Designing a minibinder against a nucleotidyltransferase domain

The target, from a Terrabacteria group nucleotidyltransferase domain-containing protein: MDKRKNKRKIASRETIIRKLKEATASLEKEIKIDKVYLFGSYANGNPRDYSDVDVAVISPDFGKNFINETVFLMEFFHKTGLIVEPHVYTRDEYKEAIEGTFLYDEVIQKGITI

The starting 66-residue binder: QRRLENLSSEELESEMIRLMRIAKRRLPRDELEDAFVEILERFSEFPNFNDRIRDEFLEEFEEIIQ

Backbone model:
Amino acid sequence: MDKRKNKRKIASRETIIRKLKEATASLEKEIKIDKVYLFGSYANGNPRDYSDVDVAVISPDFGKNFINETVFLMEFFHKTGLIVEPHVYTRDEYKEAIEGTFLYDEVIQKGITI
Amino acid sequence: QRRLENLSSEELESEMIRLMRIAKRRLPRDELEDAFVEILERFSEFPNFNDRIRDEFLEEFEEIIQ
Repeated sequence: MDKRKNKRKIASRETIIRKLKEATASLEKEIKIDKVYLFGSYANGNPRDYSDVDVAVISPDFGKNFINETVFLMEFFHKTGLIVEPHVYTRDEYKEAIEGTFLYDEVIQKGITI
Repeated sequence: QRRLENLSSEELESEMIRLMRIAKRRLPRDELEDAFVEILERFSEFPNFNDRIRDEFLEEFEEIIQ
């Protein structure tokens, strides 16, 4: 296993939430935001040194080009110093989320609202 | 996107693989090949992109879509 000399410490959940709230406030200047969730291991589990921070962003401005929208969030959240895995969702996907789907079960029900 | 323009070849490859894994989790299976092509085309324009990255990304794509 290749261990990088710049290995990062696992940030506390409180630090991650604070950074995400600050980032979300800035993001709201760029796009309309319906909701932002922290989910996955940093929200509910035991993150590992290499775990990405899972962040869902729901916006009525999403839905035109998945790759471009995902890259946009990757570049935006990079400024936090966190390794973020962004999950873009449209307003319609959010409204239509039902039990048994990933968005409903893992993001909405188990996530932390930012 | 100046950050991506300054990434080393290894970092660029890592970002492409991360993006492909996100796409795999979110897109219907019948859209994944188009996503692969779009990621490849988008990232092939950066200075540190090379044929090794293309080959490694294709190999990883095949593993991701299994």

The target's site comprises a helix carrying Phe66, Ile67, Asn68, Thr70, Val71, Met74, Glu75 and His78, a strand from Ile83 to Tyr89, and nearby Asp52, Asn65 and Glu93. Every structure and outcome here comes from a prediction model's view of the interface, with nothing measured in an assay. Swaps are made in the binder's parent sequence, the best so far, and each design is compared with that parent.

1. Q: What happens with tyrosine in place of Glu15 and phenylalanine in place of Arg26, both in the first helix?
A: The modelled interface deteriorates sharply, and no reliable pose emerges. In the parent, Glu15 lies against target Met74, while Arg26 touches target Phe66 and Tyr89, hydrogen-bonds to the Val88 backbone and pairs with Glu93. Phenylalanine cannot supply those polar links.

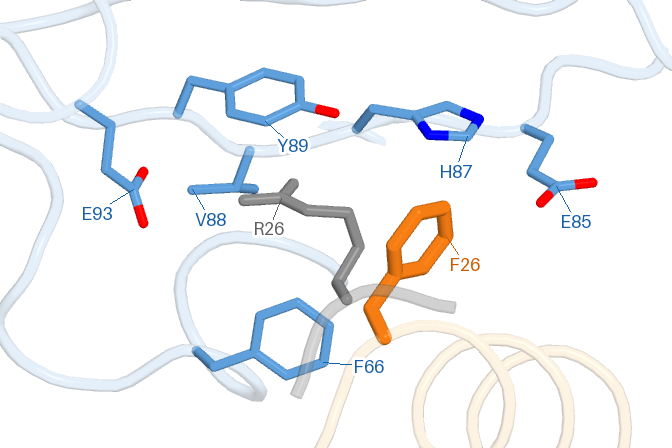
Phenylalanine in place of Arg26 near target Phe66, Val88, Tyr89 and Glu93, with the old side chain gray, the new orange and target residues blue. Each close-up shows one of several predicted models, with close polar atoms joined by dashes; only those that persist from model to model count as bonds in the text.

2. Q: What about methionine in place of first-helix Leu19 and alanine in place of loop residue Leu27?
A: Computed binding drops steeply. Methionine keeps target Ile67 and Thr70 but misses Val71, and alanine no longer reaches target Phe66. Thinner hydrophobic packing is a plausible cause.

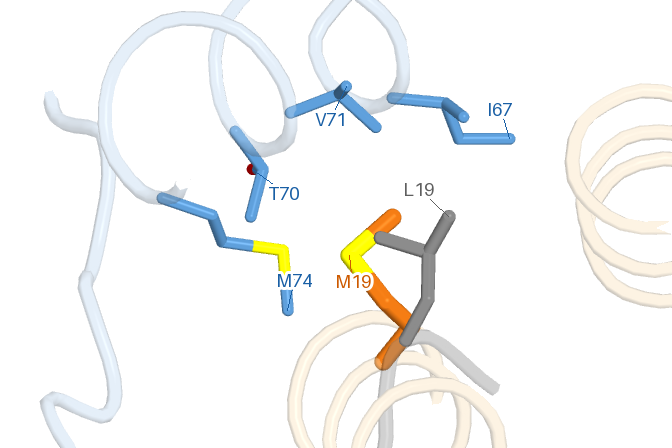
Methionine in place of Leu19, beside target Ile67, Thr70, Val71 and Met74.

3. Q: How does the binder fare with histidine in place of Glu15 and, in the second helix, phenylalanine in place of Glu38?
A: The pair is expected to reduce affinity greatly. Histidine still meets target Met74. Phenylalanine rests against target Ile67 and Asn68 but cannot keep glutamate's hydrogen bond to Asn65, which may matter at this polar edge.

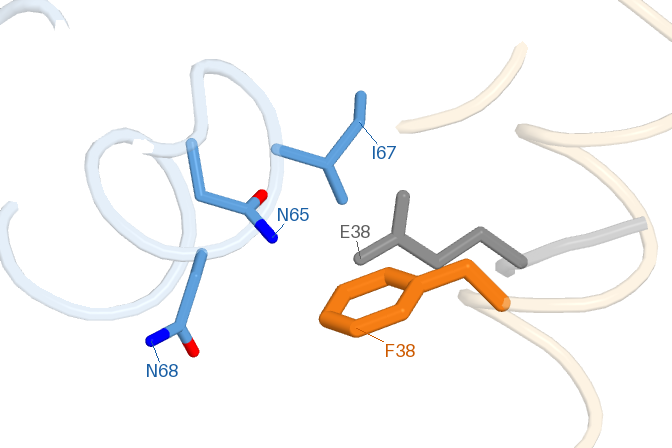
Phenylalanine in place of Glu38, beside target Asn65, Ile67 and Asn68.

4. Q: What follows from leucine in place of Glu15 and proline in place of Ala35?
A: The modelled interface is much poorer. Leucine retains target Met74, and proline, like alanine, only grazes target Ile67. Proline may distort the second helix; elsewhere, binder Ile22 loses target Glu85 and binder Arg26 loses target Tyr89.

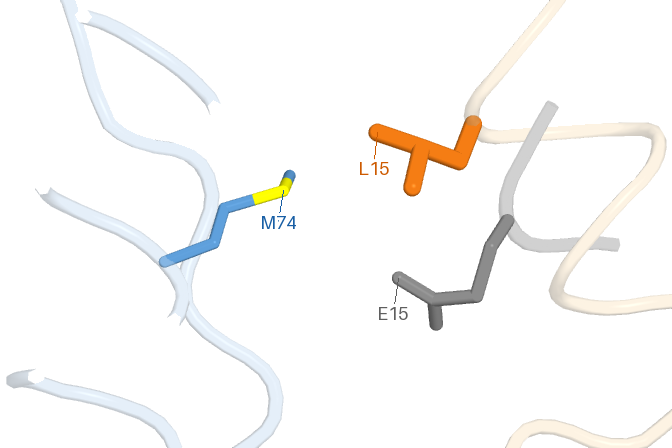
Leucine in place of Glu15, beside target Met74.

5. Q: What if charges are reversed, with arginine in place of Glu15 and glutamate in place of Arg26?
A: Computed binding goes far down. Arg15 trades target Met74 for a hydrogen bond to His78. Glu26 keeps only target Phe66, and its charge probably suits neither the Val88 carbonyl nor Glu93.

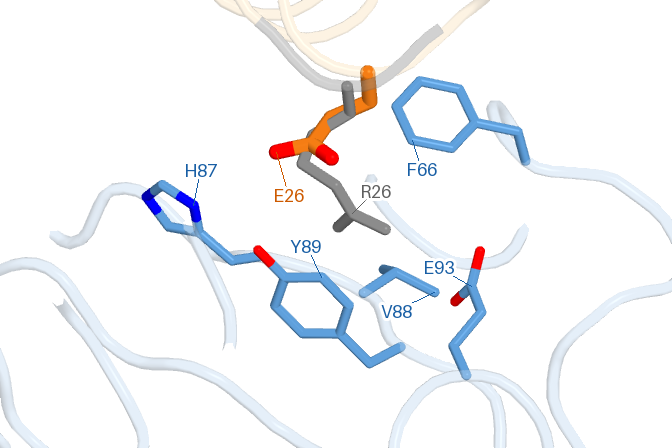
Glutamate in place of Arg26, near target Phe66, Val88, Tyr89 and Glu93.

6. Q: What comes of glutamine in place of Glu10 and lysine in place of Leu19?
A: Predicted binding falls drastically, with no dependable pose. Glu10 has no lasting target contact, so suspicion falls on lysine, which would put a charge against the target's largely nonpolar Ile67, Thr70 and Val71.

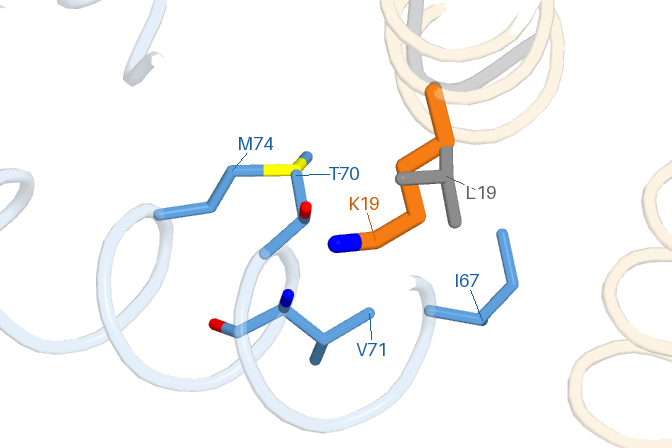
Lysine in place of Leu19, overlaid on the parent's pose near target Ile67, Thr70 and Val71.

7. Q: What about lysine in place of Arg3, in the N-terminal loop, with phenylalanine in place of Arg26?
A: A large loss of affinity is expected. Arg3 pairs with target Glu75 and touches His78, whereas lysine merely brushes Glu75. Phe26 meets target His87 instead of arginine's partners, so both ends of the interface give up salt bridges.

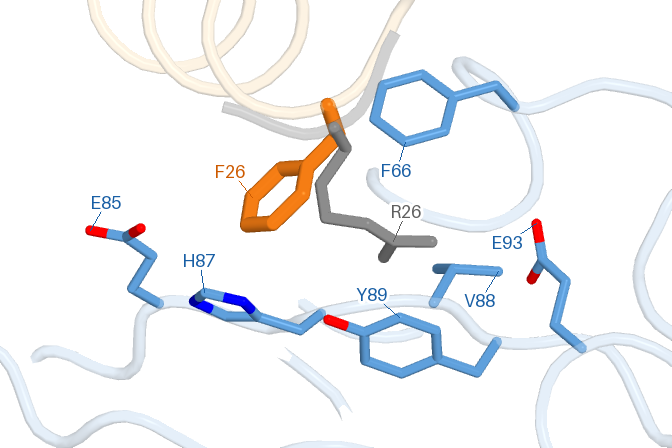
Phenylalanine in place of Arg26, near target Phe66, His87, Tyr89 and Glu93.

8. Q: What is the effect of tyrosine in place of Leu27 and glutamine in place of second-helix Arg42?
A: The modelled interface deteriorates. Tyrosine keeps target Phe66 and adds Ile67. Glutamine preserves the hydrogen bond to target Asn68 but not the packing on Val71, a loss that may contribute.

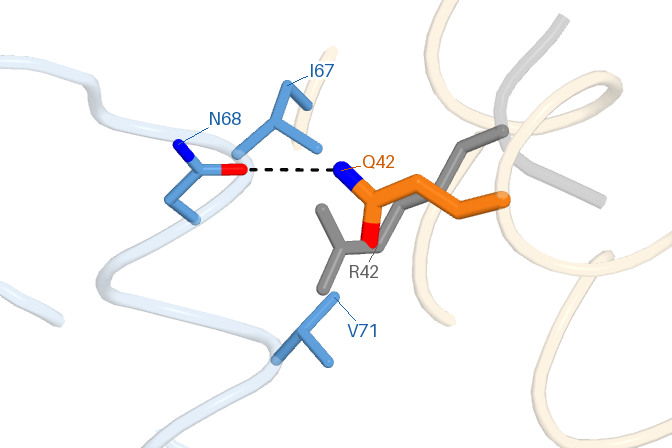
Glutamine in place of Arg42, beside target Ile67, Asn68 and Val71.

9. Q: What happens with glycine in place of Arg3 and aspartate in place of first-helix Arg25?
A: Computed binding holds about level, and the parent stays. Gly3 forms a backbone hydrogen bond to target His78, and Asp25 gives up a marginal contact with target Glu85. Arg3's salt bridge seems dispensable, perhaps because binder Leu4 now covers target His78.

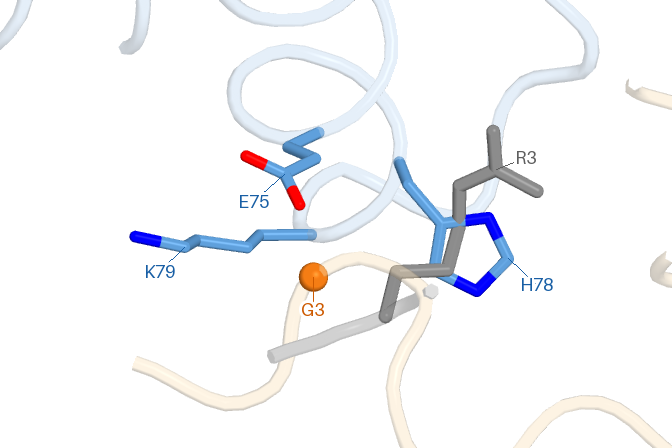
Glycine in place of Arg3 near target Glu75 and His78, with the parent overlaid on the new pose.

10. Q: And with aspartate in place of N-terminal Gln1 and isoleucine in place of Arg42?
A: The modelled interface improves, making this the parent sequence. Asp1 has no lasting contact, and isoleucine sits lightly by target Ile67, Asn68 and Val71. Binder Glu38 takes over the hydrogen bond to target Asn68, and binder Ala35 settles against target Ile67. The second helix may seat better, though salt bridges from binder Arg3 and Arg26 lapse.

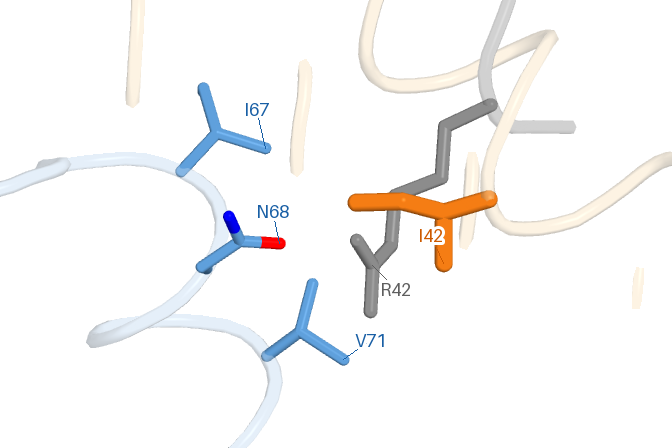
Isoleucine in place of Arg42, beside target Ile67, Asn68 and Val71.

11. Q: What results from phenylalanine in place of Leu19 and tyrosine in place of Arg26?
A: Computed binding plunges, and the model cannot place the binder reliably. A ring may crowd the space Leu19 fills by target Thr70, Val71 and Met74, while tyrosine may be unable to reproduce arginine's bond to the target's Val88 backbone.

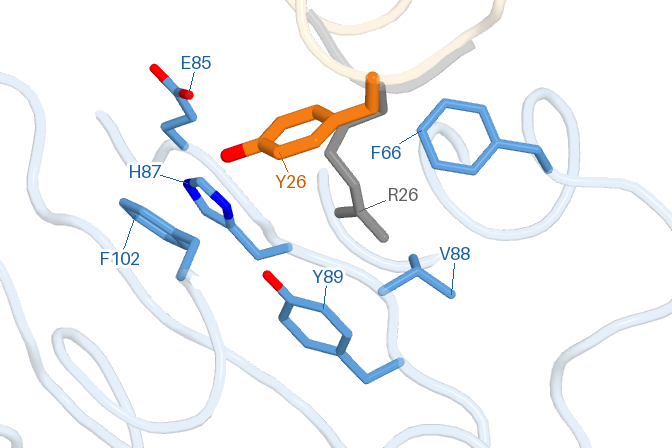
Tyrosine in place of Arg26, overlaid on the parent's pose near target Phe66, Val88 and Tyr89.

12. Q: What about serine in place of Asp1 and alanine in place of Leu19?
A: Predicted affinity is essentially unchanged, so neither swap is kept. Serine skims target Glu75. Alanine retains only target Met74, which binder Arg18 now also touches. Position 19 seems to tolerate shrinking better than added length or bulk.

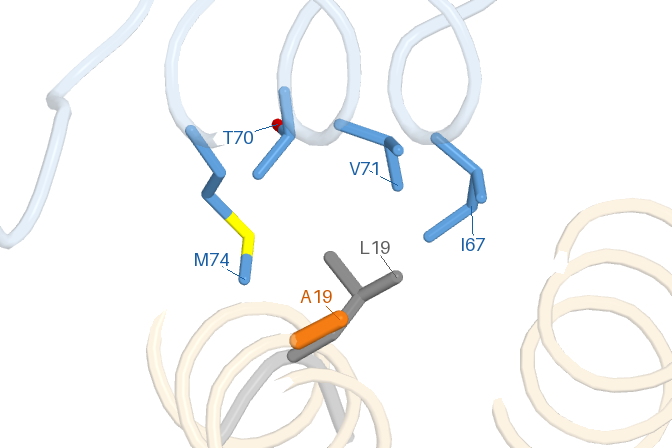
Alanine in place of Leu19, near target Thr70, Val71 and Met74.

13. Q: How do histidine in place of Ile39 and leucine in place of Ile42 affect the second helix?
A: The modelled interface deteriorates badly. Histidine keeps target Ile67 and leucine presses on Val71, but binder Glu38 loses its hydrogen bonds to target Asn65 and Asn68. The new shapes may shift the helix.

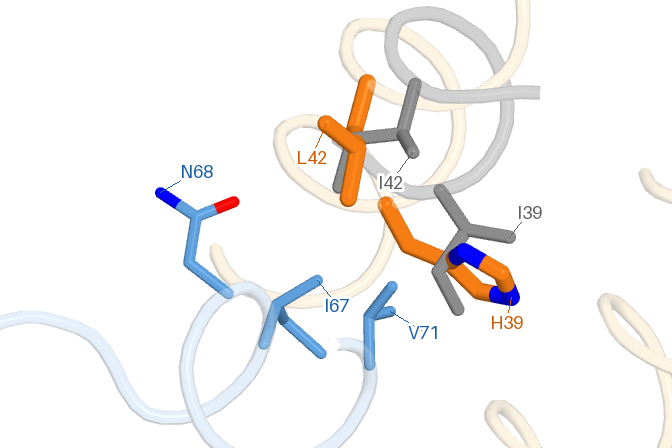
Histidine in place of Ile39 and leucine in place of Ile42, by target Ile67, Asn68 and Val71.

14. Q: What follows from phenylalanine in place of first-helix Ile22 and methionine in place of Arg26?
A: Computed binding scarcely moves, and the parent stands. Phe22 keeps target Phe66, Thr70 and Glu85 and adds His87. Methionine holds target Phe66 but loses Tyr89 and the Val88 backbone bond; the ring's wider reach may compensate.

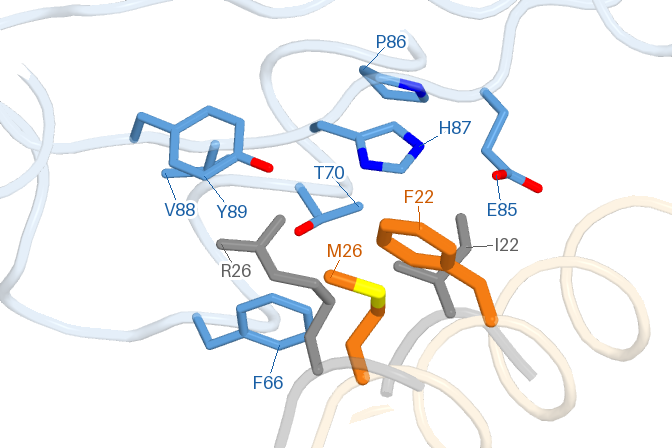
Phenylalanine in place of Ile22 and methionine in place of Arg26, near target Phe66, Glu85 and His87.

15. Q: What about two loop swaps, histidine in place of Arg3 and tyrosine in place of Phe46?
A: Little change in affinity is expected, and neither carries forward. Arg3 sits near the like charge of target Lys79; His3 instead touches His78 and makes a backbone hydrogen bond to Glu75. Either ring at 46 only skims target Glu75. Both positions appear permissive.

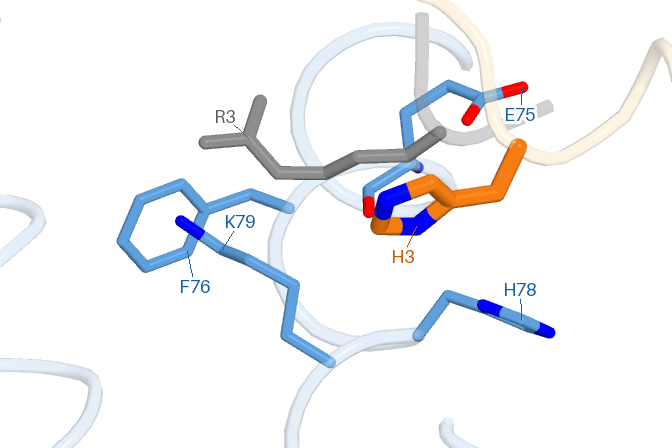
Histidine in place of Arg3, near target Glu75, His78 and Lys79.

16. Q: What comes of tyrosine in place of Ile39 and glutamine in place of Ile42?
A: Computed binding goes down. Tyrosine extends from target Ile67 to Val71, and glutamine hydrogen-bonds to Asn68, while binder Ile22 moves from target Phe66 to Pro86. The added contacts do not explain the decline.

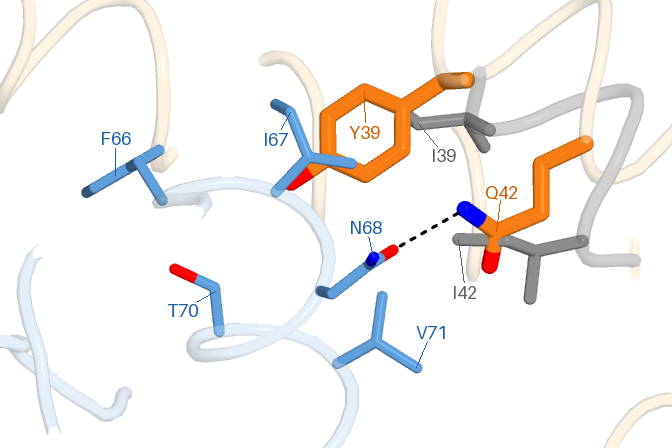
Tyrosine in place of Ile39 and glutamine in place of Ile42, by target Ile67, Asn68 and Val71.

17. Q: What happens with glutamate in place of loop residue Asn6 and histidine in place of Glu38?
A: The pair is expected to enhance affinity and joins the parent sequence. Position 6 stays clear of the target. Histidine gives up target Asn65 but keeps the packing on Ile67 and the hydrogen bond to Asn68. Binder Leu4 gains target Met74 and a backbone bond to Glu75, and binder Phe43 reaches target Val71. These may explain the gain, though neither swap is tested alone.

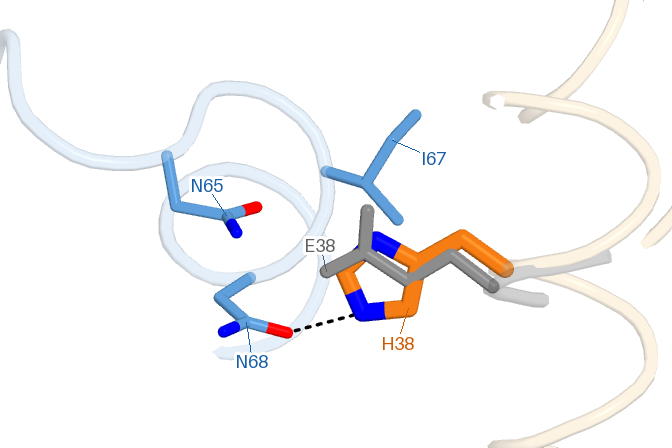
Histidine in place of Glu38, beside target Asn65, Ile67 and Asn68.

18. Q: What about arginine in place of Leu4 and threonine in place of Leu7, in the N-terminal loop?
A: The modelled interface worsens greatly. Arginine pairs with target Glu75 but abandons leucine's packing on Met74 and His78, and threonine loses a faint touch on His78. Nonpolar cover seems worth more here than a salt bridge.

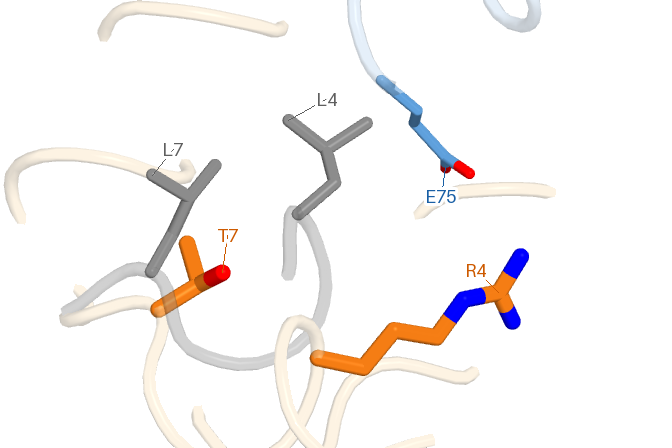
Arginine in place of Leu4 and threonine in place of Leu7 near target Glu75, with the parent overlaid on the new pose.

19. Q: What is the effect of lysine in place of first-helix Arg18 and methionine in place of Arg26?
A: Predicted affinity declines. Lysine keeps the salt bridge to target Asp52 and the contact with Glu85, adding a bond to the Val84 backbone. Methionine touches target Phe66 and Tyr89 but forfeits the polar links to Val88 and Glu93, the likelier cost.

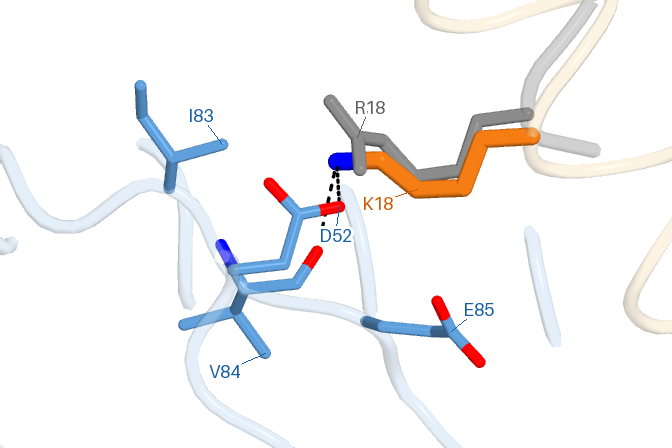
Lysine in place of Arg18, near target Asp52, Val84 and Glu85.

Design 17 is the best overall, carrying Asp1, Glu6, His38 and Ile42, and its modelled interface is confident and improves on the start: DRRLEELSSEELESEMIRLMRIAKRRLPRDELEDAFVHILEIFSEFPNFNDRIRDEFLEEFEEIIQ

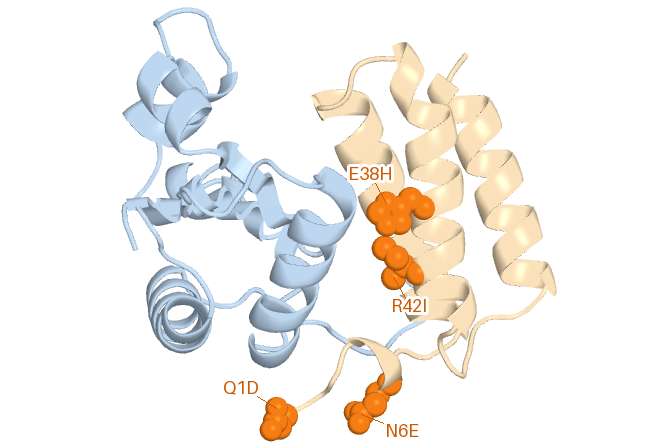
The final complex, target pale blue and binder pale orange, with side chains that differ from the start as orange spheres.

What the predictions favor, bearing in mind that every swap comes paired, is nonpolar cover along the target's helix. Binder Leu4 covers target Met74 and His78; binder Leu19, Ile22 and Leu27 span target Phe66, Ile67 and Thr70; and binder Ala35, Ile39 and Phe43 meet target Ile67 and Val71. Position 42 does best with isoleucine, and 38 with histidine, which can both pack and hydrogen-bond to target Asn68.

Around that core, the predictions favor a positive side chain at binder position 18 for target Asp52, and arginine at 26 for the target's Val88 backbone and Glu93. Glu15 is worth keeping, since every design replacing it fares much worse, while positions 1 and 3 allow variety. They weigh against aromatic or acidic residues at 26, longer, bulkier or charged ones at 19, rings at 39, proline at 35 and arginine at 4.